User: The target is the arsenite efflux transporter metallochaperone ArsD from Acetobacterium.

Target sequence: MNKVEIYDPAMCCSSGVCGPGVDPELLRVAAMINVLEGEGKKILRHGLSEEPMAFVTSKIVNDLIVNEGVEVLPVTVVDGEVKKKKAYPSNTELAKWSGMTEEEIVKLTVKAQIATVIGK

Starting nanobody: QVQLVESGGGLVQPGGSLRLSCAASRSIDSIDIMGWYRQAPGKERESVASHLGRGFTVYADSVKGRFTISRDNAKNTVYLQMNSLKPEDTAVYYCTTARFVYGEYSWGQGTQVTVSS

Backbone model:
């Protein structure tokens, strides 16, 4: 089972709902993570504001921040390998890195898109 | 390893102000992340304010506009200015620092803030 971790930049919330506005990218990511959790696939989120220790104690993430600055965030790490920098993964990428088959990726990305429209 | 000692807590009436201080045992010039966390009775510890180098700050939604994090490098001290205090701000407040180059992360022992009429 692939271990997928997203290291979020400093922000007031990861849900995409923060004060009067909505961040569509964070909403999309949250919806896809929820869909994958329904399939038994856990995607870990680490927020810089909430868990700074995770960014210091992870050699791969700490080295990225030292070499490239905090602007490298968000970063996605899959099985100890950096797969995405400076952007959140697409829904297809999240499913693929979680070990889903091509058929499952198609089904789950459609499911997540419906959930985003409905607000779930 | 940086030692951190918080001070400035106490009892204050709603609407009042307090300034928390966090004295560091060595220079804070190279600190990458400064933070203030709090833990209220029966609740999990939560981030209140974070300062990343180059002036970037994040505040919890519940304290935005009322609290300000700052630093005085000459005094090796990190501050949290707390204005318009509310009873729900009652908690033990902790100072934290991180330095990425050294893989270093430090916590203080905490200072009690009580907001009560």
């Amino acid at each position: 089972m692939n271990k997928v971790e997203i290291y979020d930049p400093a922000m007031c919330c990861s849900s995409g709902v923060c004060g009067p506005g909505v961040d569509p990218e964070l909403l999309r990511v949250a919806a896809m993570i929820n869909v994958l959790e329904g399939e038994g696939k856990k995607i870990l989120r680490h927020g810089l504001s909430e868990e700074p220790m995770a960014f210091v104690t992870s050699k791969i993430v700490n080295d990225l921040i030292v070499n490239e600055g905090v602007e490298v965030l968000p970063v996605t790490v899959v099985d100890g390998e950096v797969k995405k920098k400076k952007a959140y993964p697409s829904n297809t990428e999240l499913a693929k890195w979680s070990g889903m088959t091509e058929e499952e990726i198609v089904k789950l990305t459609v499911k997540a898109q419906i959930a985003t429209v409905i607000g779930k | 390893q940086v030692q951190l000692v918080e001070s400035g807590g106490g009892l204050v009436q709603p609407g009042g102000s307090l300034r928390l201080s966090c004295a560091a045992s060595r220079s804070i010039d190279s600190i990458d992340i400064m933070g203030w966390y709090r833990q209220a009775p029966g609740k999990e510890r939560e981030s209140v304010a974070s300062h990343l180098g180059r002036g970037f700050t994040v505040y919890a939604d519940s304290v935005k506009g009322r609290f300000t994090i700052s630093r005085d490098n000459a005094k090796n001290t990190v501050y949290l200015q707390m204005n318009s205090l509310k009873p729900e701000d009652t908690a033990v407040y902790y100072c934290t620092t991180a330095r990425f180059v050294y893989g270093e992360y430090s916590w203080g022992q905490g200072t009690q803030v009580t907001v009560s009429s």

All structures and binding outcomes here are predictions, with no affinity measurements behind them.

What does F56R do? Numbered sequentially along the nanobody, F56 lies in CDR2, where it rests against target A10.

Expert: Predicted binding is essentially unchanged, so the starting design remains the template for further mutations. R56 finds no lasting partner on the target, which suggests that the ring's contact with A10 contributes little.

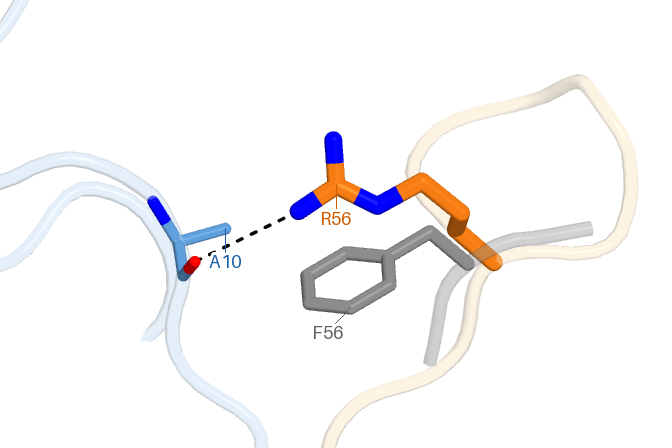
F56R beside target A10, with the old binder overlaid on the new pose, the old side chain gray, the new one orange and target residues blue. Dashes in these pictures mark polar contacts in a single prediction; the text goes by what most predictions agree on, which may be fewer bonds.

User: In CDR3, F100 lies against target F55, V56 and I65, and its backbone hydrogen-bonds to target N62. How does F100I fare?

Expert: It is predicted to weaken binding and is not kept. The variant cannot be placed reliably on the target, so its contacts are unknown. A smaller, branched side chain may cover this hydrophobic patch less well than a ring.

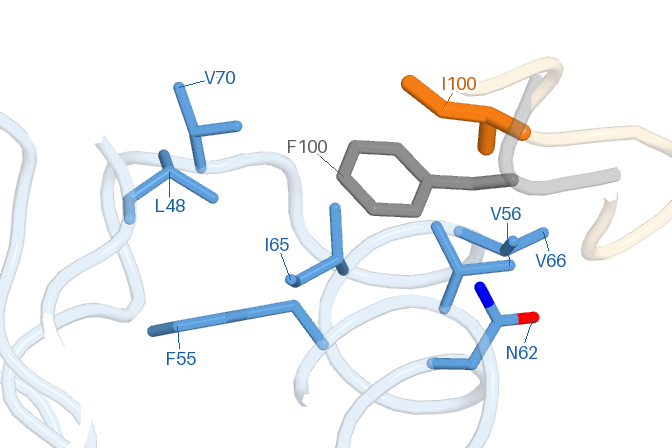
F100I overlaid on the earlier pose, among target F55, V56, N62 and I65.

User: S50 in CDR2 only grazes target S49. What about S50I?

Expert: The result is a predicted loss, and S50 stays. No dependable pose emerges, though one possibility is that isoleucine is too bulky for the space serine occupies.

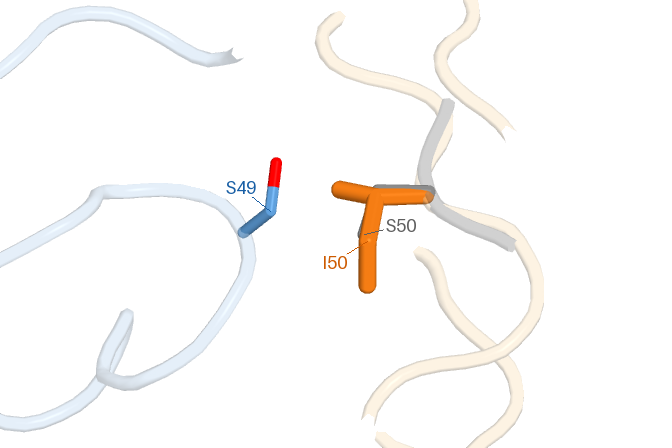
S50I near target S49, with the variant superimposed on the earlier pose.

User: What happens with Y59V and G103K together? Y59 in CDR2 brushes target C12, and G103 in CDR3 brushes target V56.

Expert: The modelled interface improves, and this variant becomes the template. K103 hydrogen-bonds to target N62, while V59 still only skims C12. Elsewhere, binder I31 settles against target V66, and binder F56 leaves target A10. Lysine's reach to a polar partner is a plausible reason, but the two mutations arrive together, so neither can take the credit alone.

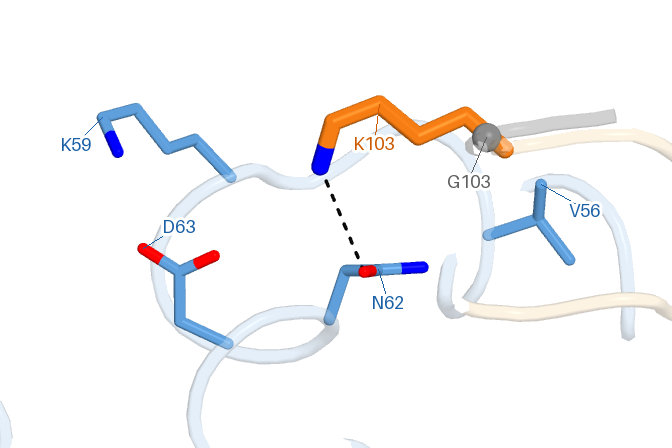
G103K with target V56, K59, N62 and D63.

User: Y105 in CDR3 sits against target P52 and M53. Does Y105F make a difference?

Expert: The modelled interface holds steady, and the template keeps Y105. F105 meets the same two residues, so the hydroxyl appears dispensable.

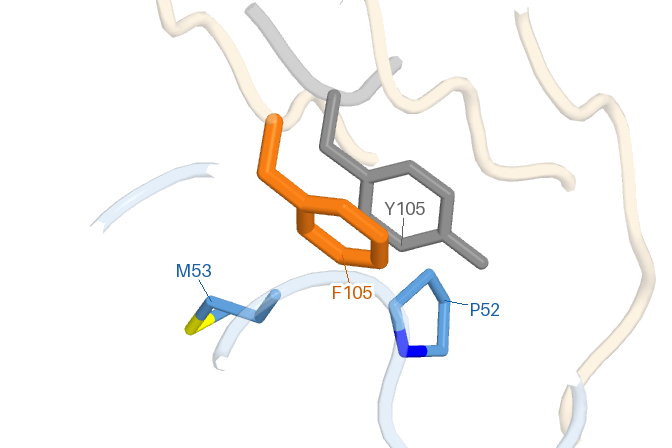
Y105F beside target P52 and M53.

User: And I31S, in CDR1, where isoleucine now leans on target V66?

Expert: That brings a predicted loss, so I31 is retained. S31 makes only glancing contact with target V70, and the hydrogen bond from binder K103 to target N62 disappears. Serine is probably too small and polar to replace the hydrophobic contact.

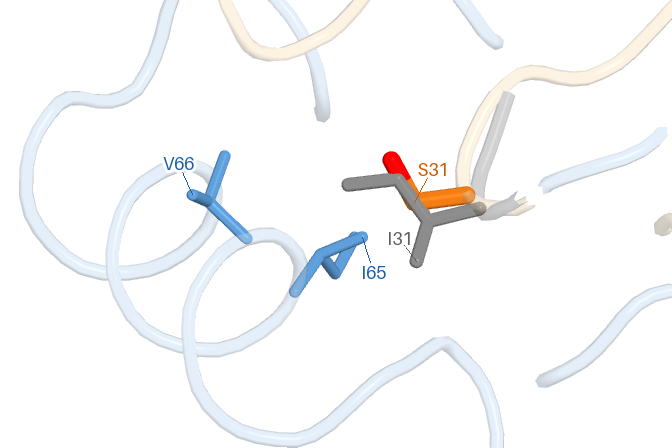
I31S next to target I65 and V66.

User: L52 in CDR2 contacts target A10. What follows from L52K?

Expert: The modelled interface deteriorates, and leucine stays. K52 lies against target V70 instead of A10. Lysine's carbon chain can make nonpolar contacts, but its charged tip is likely a poor match for these surroundings.

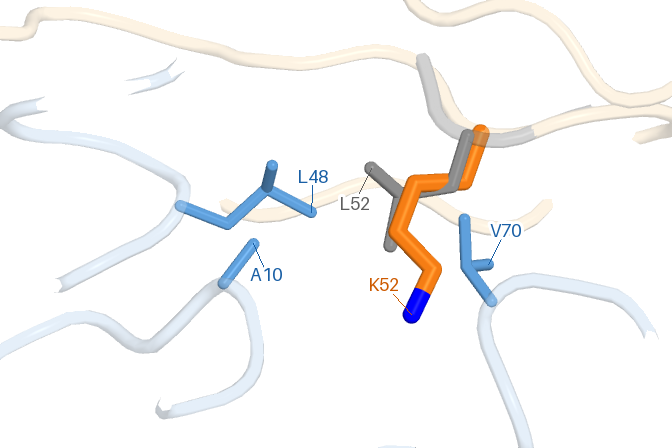
L52K among target A10, L48 and V70.

User: In the current template, F56 of CDR2 rests on target E71. What does F56R do here?

Expert: It is predicted to strengthen binding and joins Y59V and G103K in the template. R56 forms a salt bridge with E71, whose negative charge presumably suits arginine better than a phenyl ring. The same mutation is neutral in the starting design, where it finds no partner, so a mutation's value can depend on the rest of the binder.

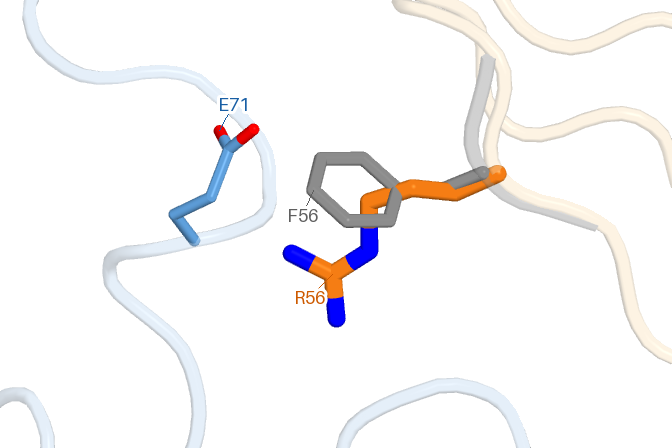
F56R beside target E71.

User: How about Y105Q, replacing the CDR3 ring that covers target P52 and M53?

Expert: The predicted loss is large, and the mutation is dropped. Q105 keeps the contact with M53 but loses P52. Since phenylalanine is tolerated, the likely requirement is an aromatic face against the proline.

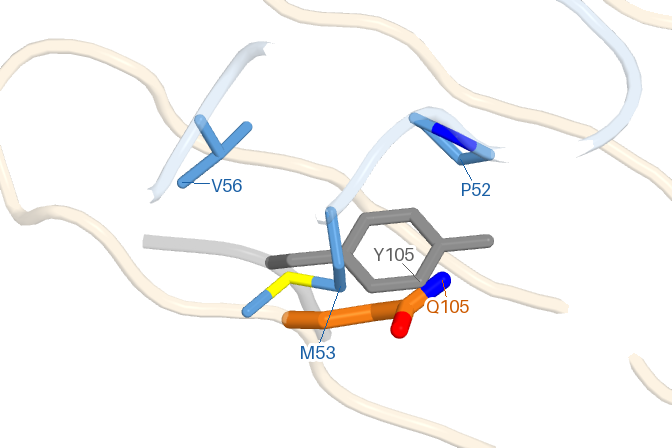
Y105Q with target P52, M53 and V56.

User: V58 in CDR2 contacts target A10 and M11. F100 in CDR3 contacts target F55, V56, N62 and I65, with its backbone bonded to N62. What if V58D is paired with F100P?

Expert: The pair is predicted to weaken binding greatly, and neither is kept. There is no trustworthy pose to inspect. Aspartate brings charge to a nonpolar contact, while proline removes both the aromatic ring and the backbone NH and restricts the loop. Either or both could be responsible.

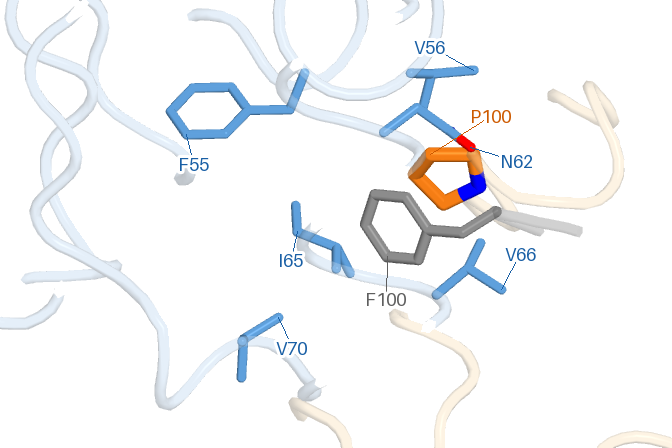
F100P overlaid on the earlier pose, near target F55, V56, N62 and I65.

User: What about I31L with L52I? I31 in CDR1 touches target V66, and L52 in CDR2 touches target A10.

Expert: Together they give a predicted loss, leaving the template as it is. I52 still reaches A10, but L31 has no persistent contact. Binder Y37 and S47 gain hydrogen bonds to the backbones of target E50 and S49, respectively, and binder K103 gains a salt bridge with target D63. Losing V66 may outweigh these additions, though the two mutations cannot be separated.

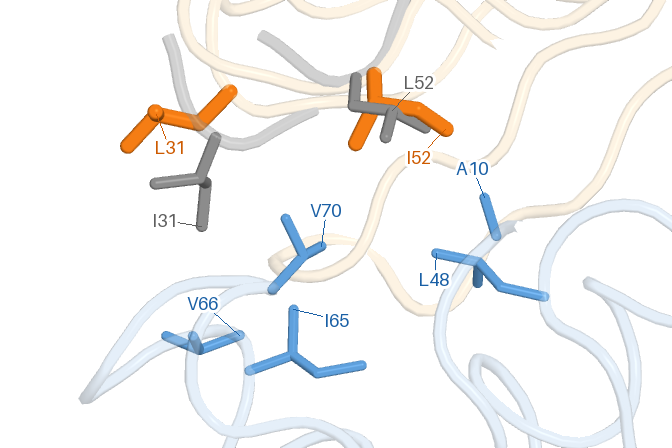
I31L and L52I with target A10, L48, I65, V66 and V70.

User: In this template, K103 of CDR3 only skims target V56, K59, N62 and D63. How does K103S turn out?

Expert: Binding is predicted to weaken, so lysine remains. S103 has just faint contact with V56 and N62. Such light contacts do not settle the cause, but lysine's length and charge near the acidic D63 may help.

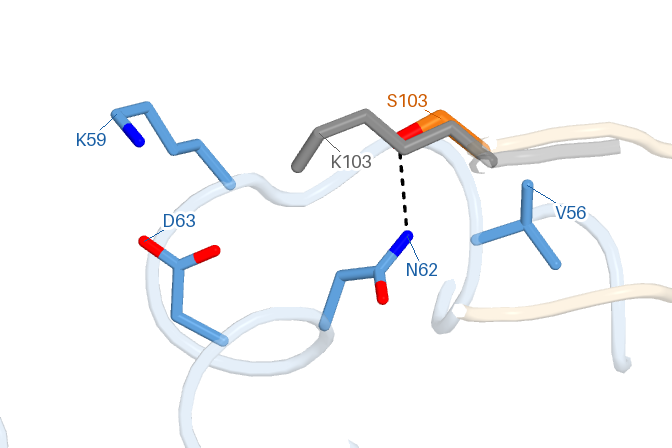
K103S near target V56, K59, N62 and D63.

User: R54 in CDR2 forms a salt bridge with target E71. What is the effect of R54H?

Expert: The modelled interface deteriorates, and R54 is retained. H54 hardly reaches E71. Being shorter and mostly uncharged at neutral pH, histidine probably cannot sustain the ion pair.

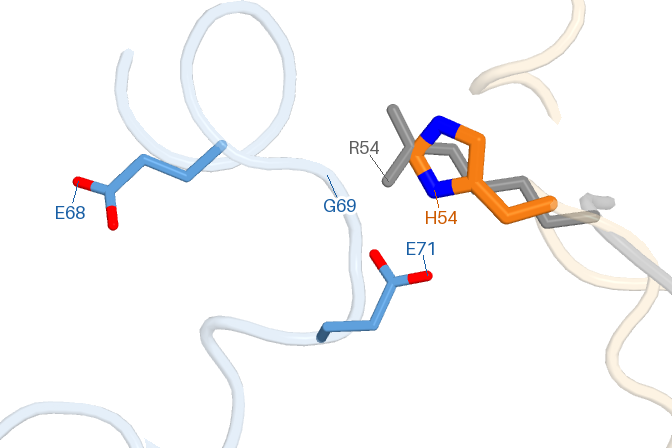
R54H with target E68, G69 and E71.

User: F100Y adds a hydroxyl to the CDR3 ring that sits among target F55, V56, N62 and I65. What happens?

Expert: A large predicted loss rules this variant out. Y100 still contacts F55, V56 and I65 and keeps the backbone hydrogen bond to N62, losing only the packing against that residue. So small a change does not explain the size of the loss. The hydroxyl may be crowded, or buried without a partner.

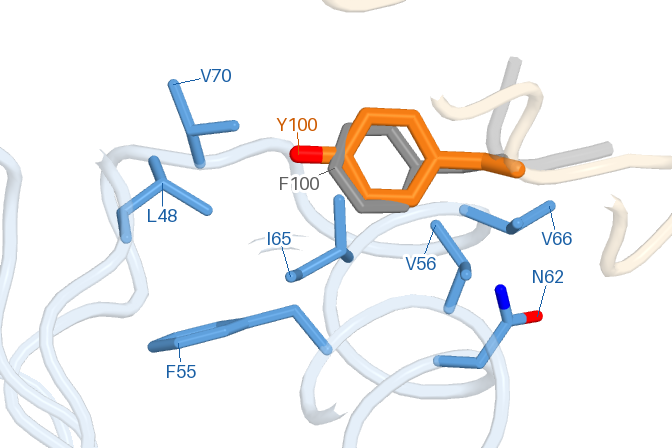
F100Y among target L48, F55, V56, N62, I65 and V70.

User: And Y105E, at the CDR3 position that meets target P52 and M53?

Expert: The modelled interface deteriorates sharply, so tyrosine stays. E105 holds on to M53 alone, and a new contact between binder framework residue D61 and target C18 does not compensate. Neutral glutamine also fares badly, which points to the missing ring more than to the charge.

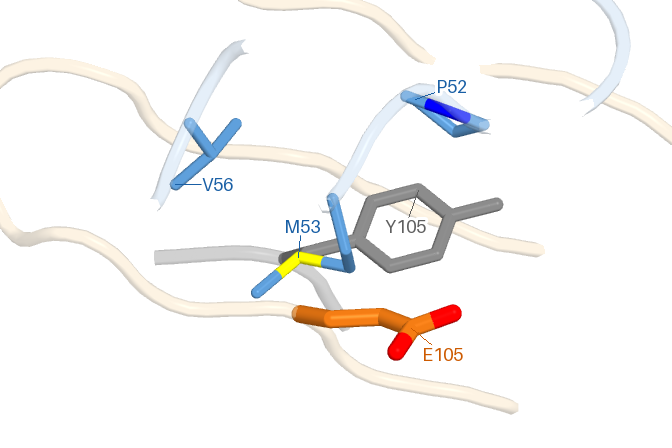
Y105E beside target P52, M53 and V56.

User: In CDR3, R99 has no stable contact with the target, and E104 just brushes target V56. What do R99S and E104D do together?

Expert: They are predicted to weaken binding substantially, and both are discarded. S99 and D104 each graze V56, while binder V101 loses its contact with target V66. The original residues may support the shape of CDR3, although the contacts do not show which mutation matters.

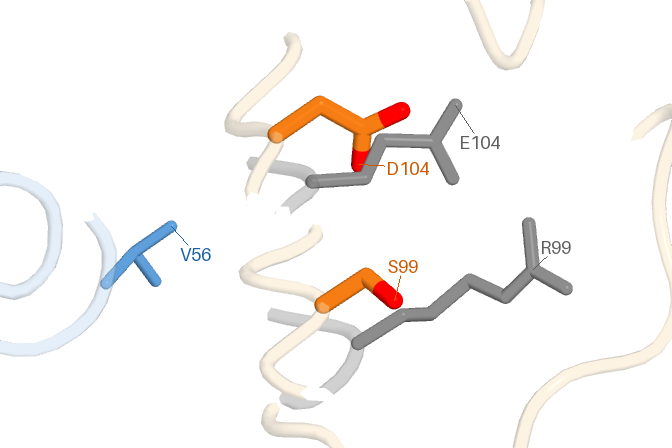
R99S and E104D near target V56.

User: I33 in CDR1 presses against target L48. How does I33N compare?

Expert: It comes out as a predicted loss and is not adopted. N33 only lightly touches target L48 and V70, while binder D61 picks up target C18. A polar amide is probably a poorer partner for leucine than isoleucine is.

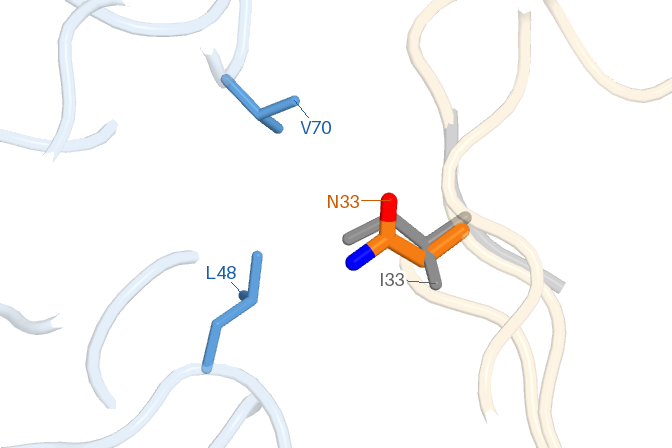
I33N with target L48 and V70.

User: A98 in CDR3 makes marginal contact with target V56. What does A98L do?

Expert: This is a predicted gain, and L98 enters the template. It nestles against target P52 and V56. Binder K103 also closes on V56, and binder F100 gains target V70 while giving up its packing against target F55 and N62. Leucine seems to fill hydrophobic space that alanine leaves open, with its neighbours adjusting around it.

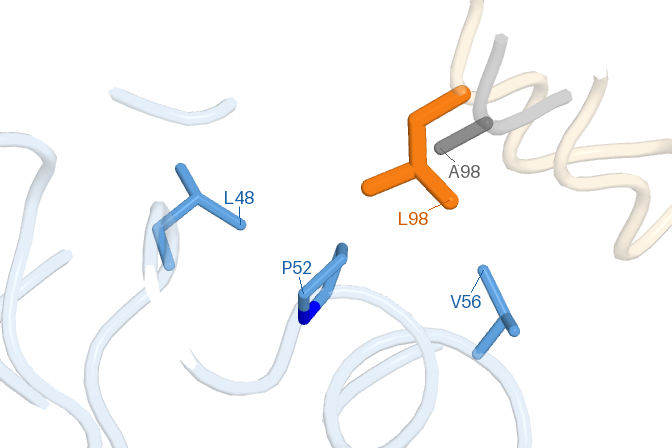
A98L among target L48, P52 and V56.

User: What about I33L, at the CDR1 contact with target L48?

Expert: The modelled interface deteriorates markedly, so I33 stays. L33 still contacts L48, binder S50 gains a hydrogen bond to target S49, and binder F100 regains target F55. However, binder L52 loses target A10, and binder L98 loses target P52. Leucine's different branching may disturb the surrounding fit. Taken with I33N, this suggests that both shape and hydrophobicity matter here.

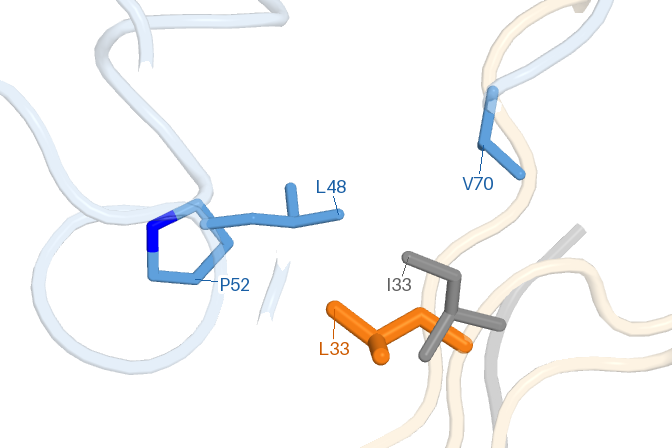
I33L beside target L48, P52 and V70.

User: Which design is the best overall?

Expert: It is the template carrying F56R, Y59V, A98L and G103K. It is predicted to bind far better than the starting nanobody, and its interface is modelled with confidence.

Final sequence: QVQLVESGGGLVQPGGSLRLSCAASRSIDSIDIMGWYRQAPGKERESVASHLGRGRTVVADSVKGRFTISRDNAKNTVYLQMNSLKPEDTAVYYCTTLRFVYKEYSWGQGTQVTVSS

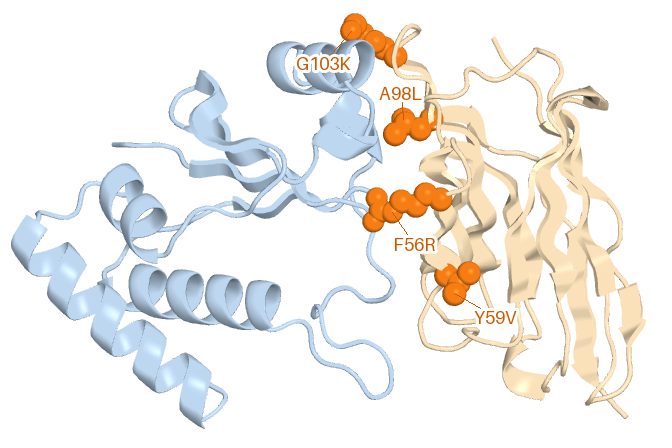
The whole final complex, with the target pale blue, the binder pale orange and the side chains that differ from the start as orange spheres.

User: What does this target want from a binder?

Expert: The predictions favor closely fitted hydrophobic side chains over the target's helical surface, many supplied by CDR3. Binder position 100 prefers phenylalanine, which lies against target V56, I65 and V70 with its backbone bonded to N62. Position 105 needs an aromatic ring, tyrosine or phenylalanine, on target P52 and M53, and position 98 does better with leucine than alanine against target P52 and V56. Around them, binder I31 and V101 cover target V66, binder I33 meets target L48, and binder L52 and V58 rest on the target loop at A10.

Among polar contacts, the predictions favor long, positive side chains: binder R54 paired with target E71, and binder K103 reaching target N62. Binder R56 helps when it can reach E71, although that salt bridge is not among the final model's steady contacts. In the framework, Y37 hydrogen-bonds to the target backbone at S49, and D61 does so at C12 and G19, but no variant tests either position.

The predictions disfavor polar or charged replacements at the hydrophobic contacts, isoleucine at binder position 50, and shorter side chains at 54 and 103. Even conservative mutations such as F100Y and I33L bring large predicted losses, as does changing binder R99 and E104 together, although that pair scarcely touches the target.